Researcher: The target is a biliverdin-producing heme oxygenase from Devosia.

Target sequence: MEERRSMDQSGLRAALRDHTAHTHQQLDALVGEFANAEQYTAFVLSSFRFRSATEGAASGSGVWEPLALVKDLRDDLDDLGAAVPSTEAPLEMTTRSEKLGALYVLEGSALGARLLQKRAEAIGFTPDFGARHLAQQTGDNGRWKRFLAVLEDPHLDKNAVLAAAQRVFEIALRINAEAAHECA

Starting antibody Fv, each chain numbered sequentially: VH: QVQLVQSGGGLVQPGGSLRVSCAASGFDLAFSFMDWVRQAPGKGFEWVGRSQSKAYGYTTEYAASVRGRFTISRHTSEDLLYLELNTVKTEDTAVYFCARDLGGFLFGPGDENGFDIWGQGTMVTVSS VL: DIQMTQSPSSVSASVGDRVIITCRASQGIDDYLAWYQQKPGRAPRLLIYDAKYLESGVPSRFSGRGSGTEFTLTINSLQPEDFATYYCQQGKSYPFTFGGGTKVEIK

A model of the two together, with the target as the first chain:
């Protein structure tokens, strides 16, 4: 039997929360309060740009794969009658620690999806029309806790995880701030 | 600096009313679930109630012992959380704490359990 | 209501000792358990959230374990500032409930 070792990166989860908290609150102020088709379309456009730029970079860690939302988001845009936007330059992440930092943001973004799904349904968008990506995000309630267990690896480079998470939050904030400006 | 600073409290007769206030600084109250927790003298803790964040409609939940008598409300433009204690009983005598809840963020991780920031506490004494 | 039973109710210990505090839930709470430290006249301080994750600024001599119904808080190599009362709290279902506390006293 292996001797007891630290099962927790000394405060990594709390450090992630604290390090990204300001950007997280700015995002919450910008997203998720859609009340009509135009506002919802802006939300889906921003989500498409964000996932298109980041899913590939977060893939291939060997221990966790992101939800594959890009196809569903494209189909949702088609339902909404919106053109598929130009994508951001792809984010580049090379190490496992960097990829897991990116995944913190991508996987964490699904936690509010049940609430957003109810809002979308209230204005006529369903898992079969306009809200496929939200339905995928609500499909596995235990996924977040299993991802957090992956972050317990003591060999992760804590600073690389934190830096990658912050970079991805900043990309999300920029995309959503640009979308809010364009809809004004 | 993230902190919660409480005010109000004091002596109140059974059947009376008072308000305890909780002022947030260093974070936006609207994006947090907030809880009230009380501690009777020399005793452990009892959860009083929760107010959910703006994204969840600021809905509230209460412990059975206070439901219908206490009200949690917010003044979000001034980053204030309130606990209104009505029809108080002697068993309501306690130090009342407001606390920020780790759960409830809409975008990003928000399925965490714990109260990470606590106010300093406000003594409420219910006595004839 | 989910009852939280904490043991021991008190422990006398010396600086450098390992202290183990247990918390038992009356029904399954997954990992929705937090640990707090409280000194007399003060607000509680969050030590551990979601059963095992160390809060910012909490020394690494503190650790949490468990899931379901049985949980432990371990203080490895007790320090003078660790003499306090410790509480567990479940956040699985309303009403959120606390253990009765464990007072850690100097021997």
């Amino acid at each position: 039997m292996e001797e007891r070792r630290s099962m927790d990166q000394s405060g990594l989860r709390a450090a992630l929360r604290d390090h990204t908290a300001h950007t997280h609150q700015q995002l919450d102020a910008l997203v998720g309060e859609f009340a009509n088709a135009e506002q919802y379309t802006a939300f889906v456009l921003s989500s498409f740009r964000f996932r298109s730029a980041t899913e590939g970079a977060a893939s291939g860690s060997g221990v966790w794969e992101p939800l594959a939302l890009v196809k569903d988001l494209r189909d949702d845009l088609d339902d909404l009658g919106a053109a598929v936007p130009s994508t951001e330059a792809p984010l580049e992440m090379t190490t496992r620690s960097e990829k897991l930092g990116a995944l913190y943001v991508l996987e964490g973004s699904a936690l509010g999806a049940r609430l957003l799904q109810k809002r979308a349904e209230a204005i006529g968008f369903t898992p079969d029309f306009g809200a496929r990506h939200l339905a995928q995000q609500t499909g596995d309630n235990g996924r977040w806790k299993r991802f957090l267990a992956v972050l317990e690896d003591p060999h992760l480079d804590k600073n690389a995880v934190l830096a990658a998470a912050q970079r991805v939050f900043e990309i999300a904030l920029r995309i959503n701030a640009e979308a809010a400006h364009e809809c004004a | 600096q993230v902190q919660l600073v409480q005010s109000g409290g004091g002596l109140v007769q059974p059947g009376g009313s008072l308000r305890v206030s909780c002022a947030a600084s260093g974070f936006d109250l609207a994006f947090s679930f907030m809880d009230w927790v009380r501690q009777a003298p020399g005793k452990g803790f009892e959860w009083v109630g929760r107010s959910q964040s703006k994204a969840y409609g600021y809905t509230t939940e209460y412990a059975a012992s206070v439901r219908g008598r206490f009200t949690i409300s917010r003044h979000t433009s001034e980053d204030l959380l309130y606990l209104e204690l009505n029809t108080v009983k002697t068993e309501d005598t306690a130090v009342y704490f407001c606390a920020r809840d780790l759960g409830g963020f809409l975008f990003g991780p928000g399925d965490e359990n714990g109260f990470d920031i606590w106010g300093q506490g406000t003594m409420v004494t219910v006595s004839s | 209501d989910i009852q939280m039973t904490q043991s021991p109710s008190s422990v006398s210990a010396s600086v450098g000792d390992r202290v183990i505090i247990t918390c038992r839930a009356s029904q399954g709470i997954d990992d929705y358990l937090a640990w707090y430290q409280q000194k007399p006249g003060r607000a509680p301080r969050l030590l551990i959230y979601d059963a095992k994750y160390l809060e910012s600024g909490v020394p690494s001599r503190f650790s949490g374990r468990g899931s379901g119904t049985e949980f432990t808080l371990t203080i490895n190599s007790l320090q003078p500032e660790d003499f306090a009362t410790y509480y567990c709290q479940q956040g699985k279902s309303y009403p959120f409930t606390f253990g009765g506390g464990t007072k850690v006293e100097i021997k």

Modeller: All structures and binding effects here are computed predictions, not experimental measurements.

Researcher: The first trial is heavy F31D + light S56I. Phe31 packs against target Gln25, Asp28 and Ala29, and Ser56 hydrogen-bonds to target Asp18. How is binding affected?

Modeller: Very negatively, in the prediction, and no reliable pose emerges. Swapping a ring for a carboxylate near target Asp28 may cause repulsion, while isoleucine cannot keep serine's hydrogen bond.

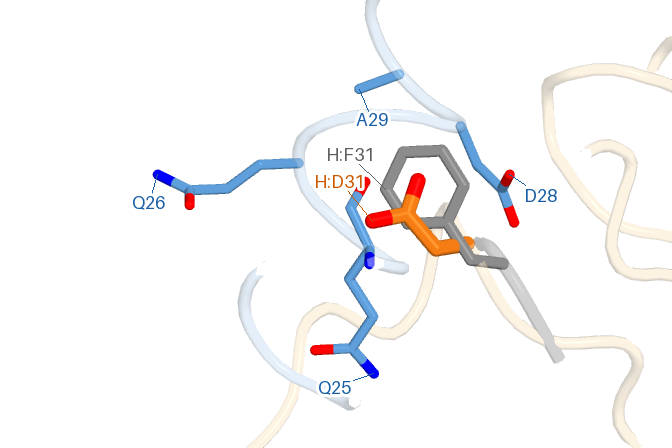
Heavy F31D by target Gln25, Asp28 and Ala29, with the old side chain gray, the new orange and target residues blue. Throughout, dashed lines are the polar contacts of just the one model drawn; some don't hold up in repeat predictions, and the text doesn't count them.

Researcher: In light Y32L + D50T, Tyr32 grazes target Lys145, and Asp50 forms salt bridges with target Arg13 and Lys145. What is the consequence?

Modeller: Predicted binding becomes much weaker, with no dependable placement. Neutral threonine probably leaves those positive charges less well compensated.

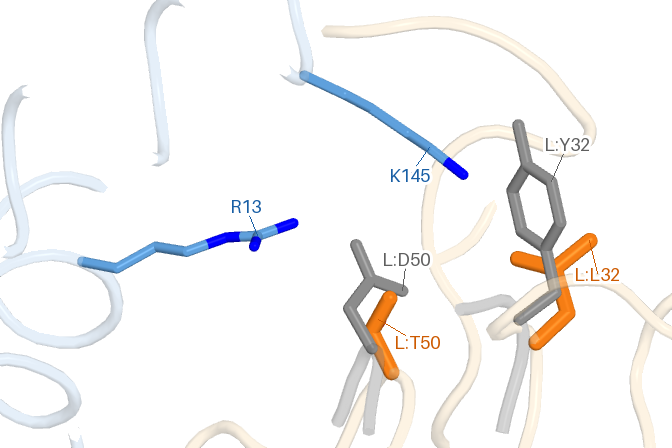
Light Y32L + D50T near target Arg13 and Lys145.

Researcher: Take heavy L106K + light Y49E. Leu106 packs on target Gly112, Leu115 and Leu116, and Tyr49 on target Arg13 and Ala14. Does this retain, exceed or fall short of the parent sequence's binding?

Modeller: It is predicted to fall short. Glu49 gains salt bridges to target Arg13 and Arg17, but Lys106 leaves the leucines and brings positive charge near target Arg119. The new polar contacts apparently cannot repay the lost packing.

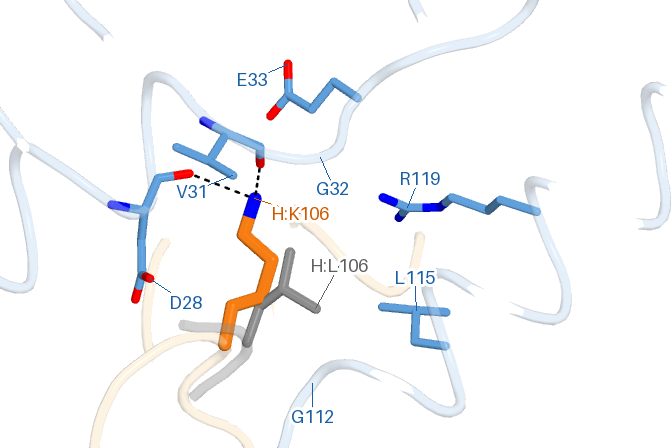
Heavy L106K among target Asp28, Val31, Gly112 and Arg119.

Researcher: Heavy F105L + E112R changes Phe105, against target His24, and Glu112, paired with target Arg13 and Arg17. Is it an improvement?

Modeller: No, a large predicted step backward, without a credible pose. Placing arginine beside two arginines is a likely cause.

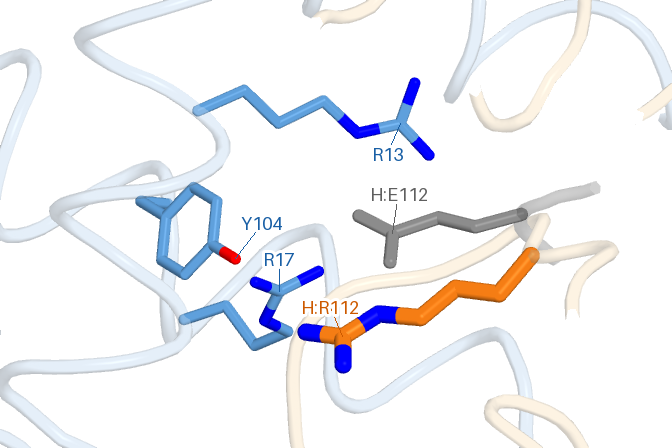
Heavy E112R near target Arg13 and Arg17.

Researcher: In heavy F107L + G110D, Phe107 contacts target Leu27, Val31, Ser109, Phe169 and Ala172, while Gly110 brushes target Leu111. How does binding respond?

Modeller: Positively, by prediction, so this becomes the parent sequence. Leu107 keeps Leu27, Val31 and a backbone hydrogen bond to target Asp28, while Asp110 still only brushes Leu111. Leucine may fit more comfortably, but the contacts don't explain the gain.

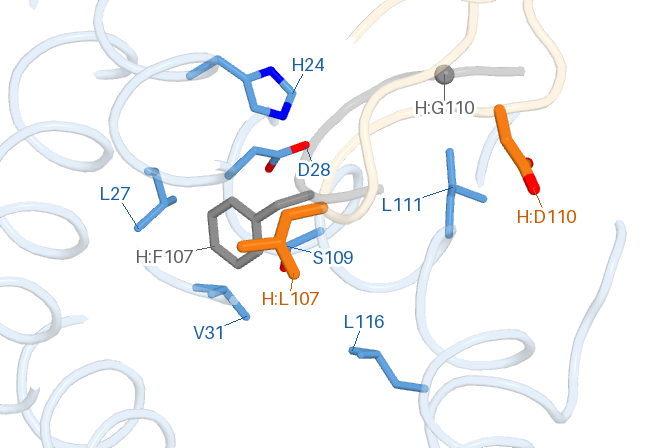
Heavy F107L + G110D with target Leu27, Val31 and Leu111.

Researcher: Heavy F31L + Y56V replaces the ring on target Gln25, Asp28 and Ala29, and another on target Leu115. What follows for binding?

Modeller: It is expected to weaken greatly, and the pose is uncertain. The smaller side chains probably cannot cover the same helical surfaces.

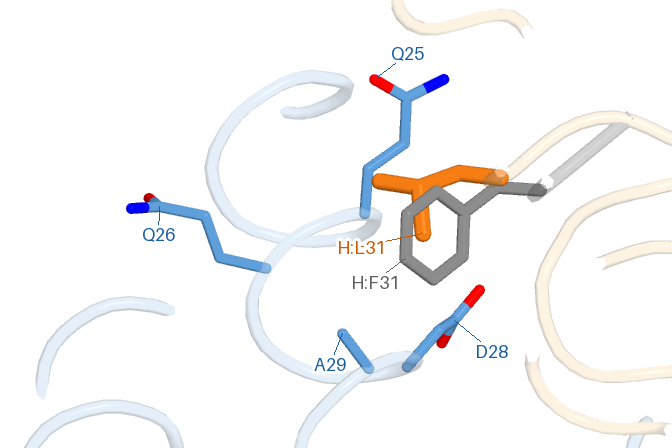
Heavy F31L by target Gln25, Asp28 and Ala29.

Researcher: Heavy F31M + L106F alters that same Phe31, plus Leu106 on target Leu115 and Leu116. How does it compare with the parent sequence?

Modeller: It falls far short in the model. Met31 only skims target Gln25, Phe106 moves to target His24, and heavy Leu107 loses its bond to target Asp28. The CDR-H3 loop seems displaced, so hydrophobicity alone appears insufficient.

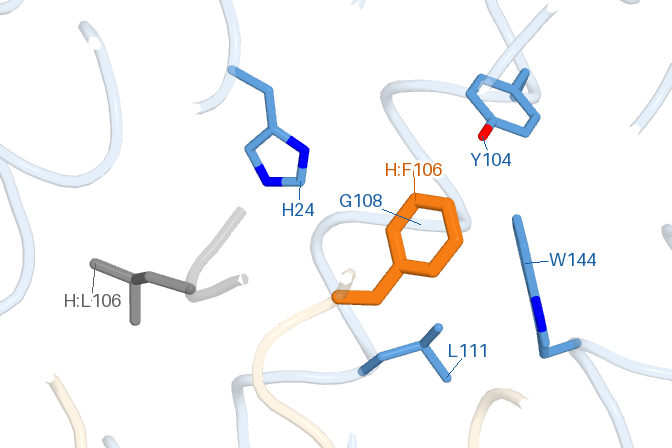
Heavy L106F near target His24 and Trp144, with the old binder laid onto the new pose.

Researcher: In heavy A55E + L107F, Ala55's backbone hydrogen-bonds to target Arg119, and Leu107 packs on target Leu27 and Val31. Is this an advance?

Modeller: No, a major predicted setback, with no trustworthy pose. The starting design accommodates Phe107, which casts suspicion on Glu55, though it is not tested alone.

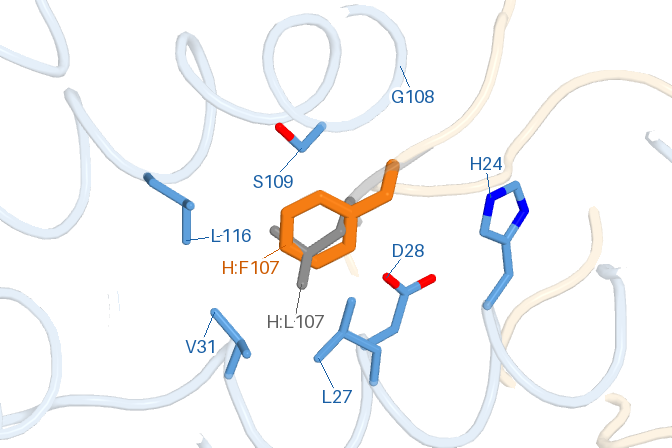
Heavy L107F among target His24, Leu27 and Val31.

Researcher: Next is heavy D28F + light Y53W. Heavy Asp28's backbone bonds to target Gln25; Tyr53 packs on target Arg13 and hydrogen-bonds to target Glu152. How is binding affected?

Modeller: It isn't, really, in the prediction, and the parent sequence stays. Phe28 keeps the backbone bond. Trp53 packs on target Arg13, Leu148 and Glu152, perhaps offsetting its lost hydrogen bond.

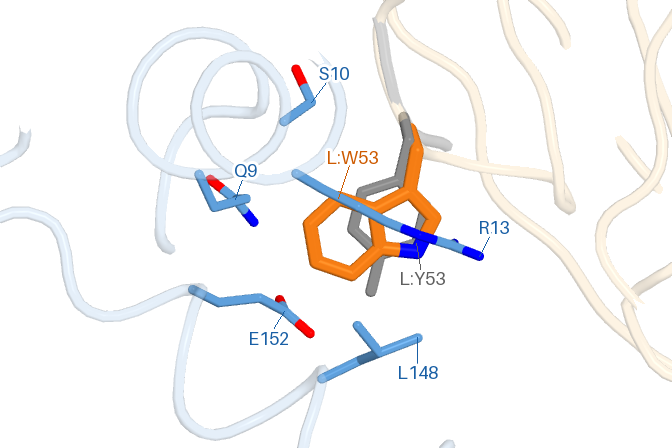
Light Y53W with target Arg13, Leu148 and Glu152.

Researcher: In heavy F105N + L106V, Phe105 now lies on target His24, Gln25 and Asp28, and Leu106 on target Leu115 and Leu116. What is the consequence?

Modeller: Modelled binding becomes weaker. Asn105 keeps only His24, and Val106 only Leu116, suggesting that smaller side chains leave this surface underpacked.

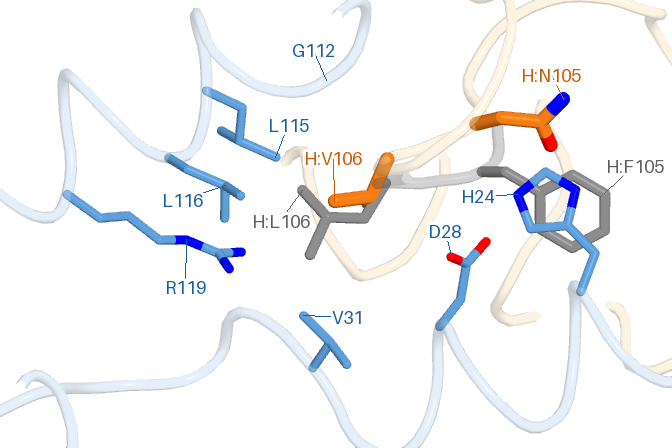
Heavy F105N + L106V near target His24, Leu115 and Leu116.

Researcher: Heavy D28Q + light Y49H changes the residue bonded to target Gln25, and the tyrosine packed on target Arg13 and hydrogen-bonded to target Ala14's backbone. Does it retain the parent sequence's binding?

Modeller: It falls short, by prediction. Gln28 hardly reaches Gln25, His49 keeps only Arg13, and light Asp50 loses its salt bridge to target Lys145. Histidine is probably too short to replace tyrosine's hydroxyl.

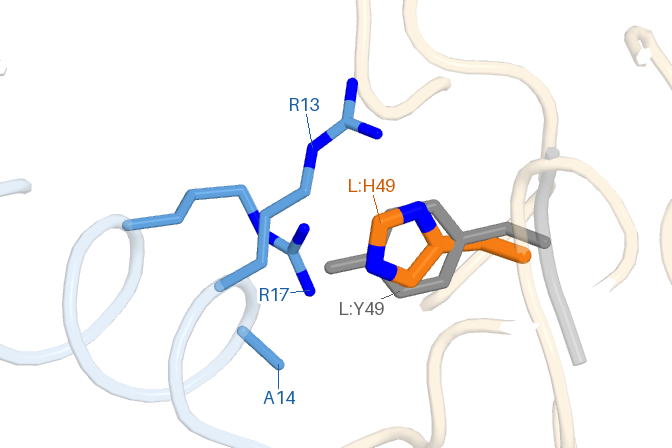
Light Y49H by target Arg13, Ala14 and Arg17.

Researcher: In heavy D111Y + light Y53G, Asp111 lightly touches target Leu111, Trp144 and Lys145, and Tyr53 holds target Arg13 and Glu152. Is it an improvement?

Modeller: No, it is predicted to be far worse, with no convincing pose. Glycine removes a packing ring, and Tyr111 may crowd its neighbours.

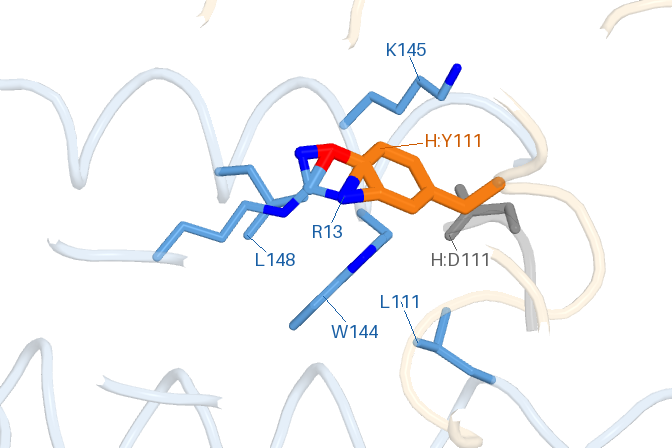
Heavy D111Y near target Leu111, Trp144 and Lys145.

Researcher: Heavy F31L + L107G shrinks the side chains on target Gln25, Asp28 and Ala29, and on target Leu27 and Val31. How does binding fare?

Modeller: Very poorly in the model, which finds no firm placement. Both replacements remove packing along one stretch of the target, and glycine may also loosen the loop.

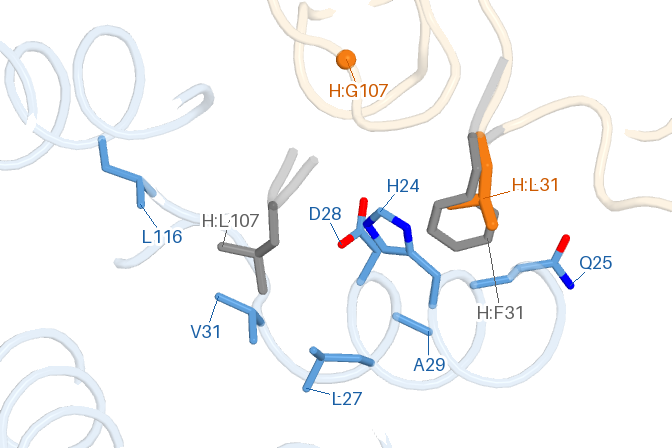
Heavy F31L + L107G near target Gln25, Leu27 and Val31, with the variant laid onto the earlier pose.

Researcher: In heavy L102W + D110Y, Leu102 packs on target Arg17, and Asp110 grazes target Leu111. What does that do to binding?

Modeller: Essentially nothing, as computed, so neither is kept. Trp102 adds target Ala21, while Tyr110 makes no lasting contact. Position 110 seems not to require a charge.

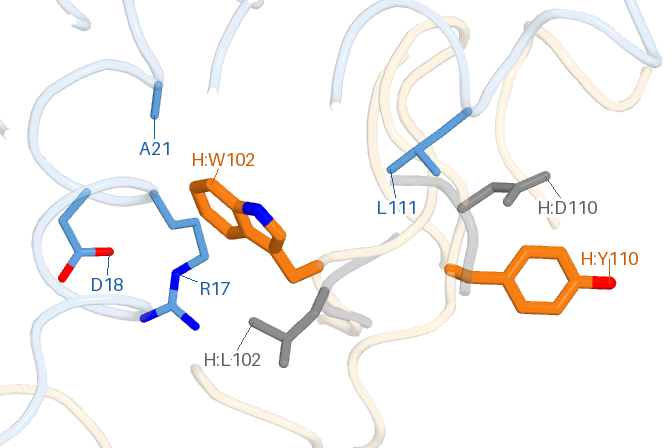
Heavy L102W + D110Y with target Arg17, Ala21 and Leu111.

Researcher: Light Y32T + E55Q changes a faint contact with target Lys145 and a salt bridge to target Arg17. Does it match the parent sequence?

Modeller: It roughly retains the predicted binding and is not adopted. Thr32 loses contact, Gln55 merely brushes target Ala14, and heavy Leu106 and Leu107 gain contacts. The salt bridge may be dispensable or compensated.

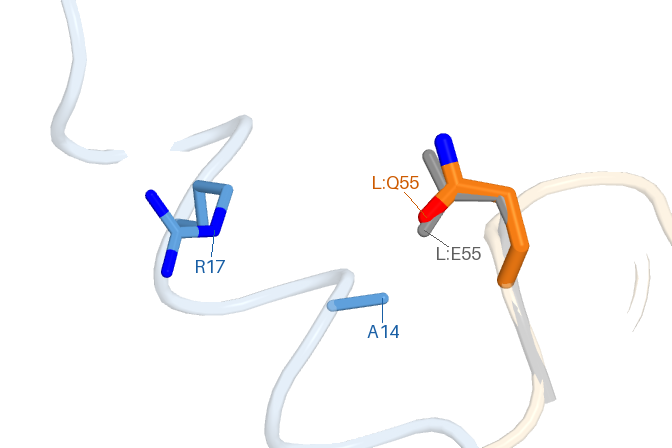
Light E55Q near target Ala14 and Arg17.

Researcher: Heavy F31L + L102V reduces the ring on target Gln25, Asp28 and Ala29, and the leucine on target Arg17. Is that better?

Modeller: No, a large step backward in the prediction. Leu31 keeps only Gln25, and Val102 scarcely reaches Arg17. Every trial replacing Phe31 fares much worse, which suggests its ring matters, although each includes another replacement.

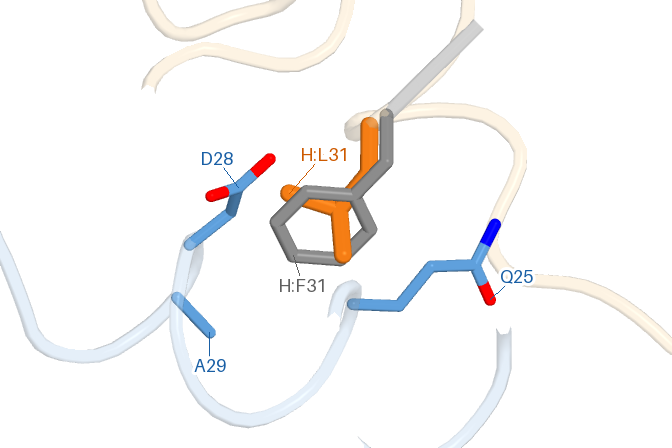
Heavy F31L beside target Gln25, Asp28 and Ala29.

Researcher: In heavy G108A + light L33V, heavy Gly108 skims target His24, Gly108 and Leu111, while Leu33 has no stable target contact. How is binding affected?

Modeller: Positively, in the prediction, and both replacements are kept. Ala108 additionally brushes target Ser109 and Gly112. Its methyl may fill a gap or stiffen the loop, though Val33 could help indirectly.

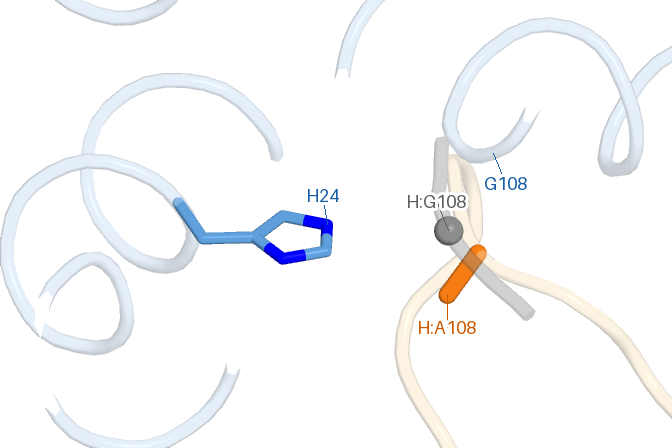
Heavy G108A by target His24 and Gly108.

Researcher: Which design is best overall?

Modeller: The one carrying heavy F107L + G108A + G110D and light L33V, predicted to bind far better than the start, with a confidently modelled interface.

Final sequence: VH: QVQLVQSGGGLVQPGGSLRVSCAASGFDLAFSFMDWVRQAPGKGFEWVGRSQSKAYGYTTEYAASVRGRFTISRHTSEDLLYLELNTVKTEDTAVYFCARDLGGFLLAPDDENGFDIWGQGTMVTVSS VL: DIQMTQSPSSVSASVGDRVIITCRASQGIDDYVAWYQQKPGRAPRLLIYDAKYLESGVPSRFSGRGSGTEFTLTINSLQPEDFATYYCQQGKSYPFTFGGGTKVEIK

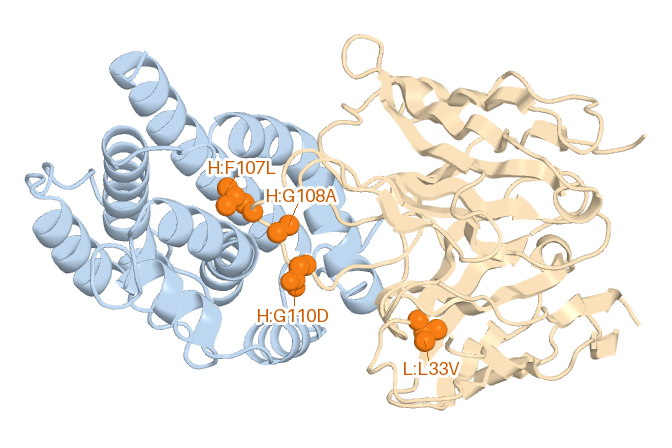
The final complex, with the target pale blue, the binder pale orange and side chains differing from the start as orange spheres.

Researcher: What does this target want from a binder?

Modeller: The predictions favor a closely fitted hydrophobic loop, with the caveat that replacements come in pairs. Heavy Leu106 and Leu107 cover target Leu27, Val31, Leu115 and Leu116, with a small alanine at heavy 108. Aromatic heavy Phe31 and Phe105 lie along the helix bearing target Gln25 and Asp28.

Around target Arg13 and Lys145, they favor acidic heavy Glu112 and light Asp50, alongside tyrosine at light 49 and an aromatic at light 53. Heavy 110 and light 32 and 55 appear more tolerant. The predictions argue against shrinking the packing rings, putting charge or a different shape at heavy 106, and facing the target's charges with like charges.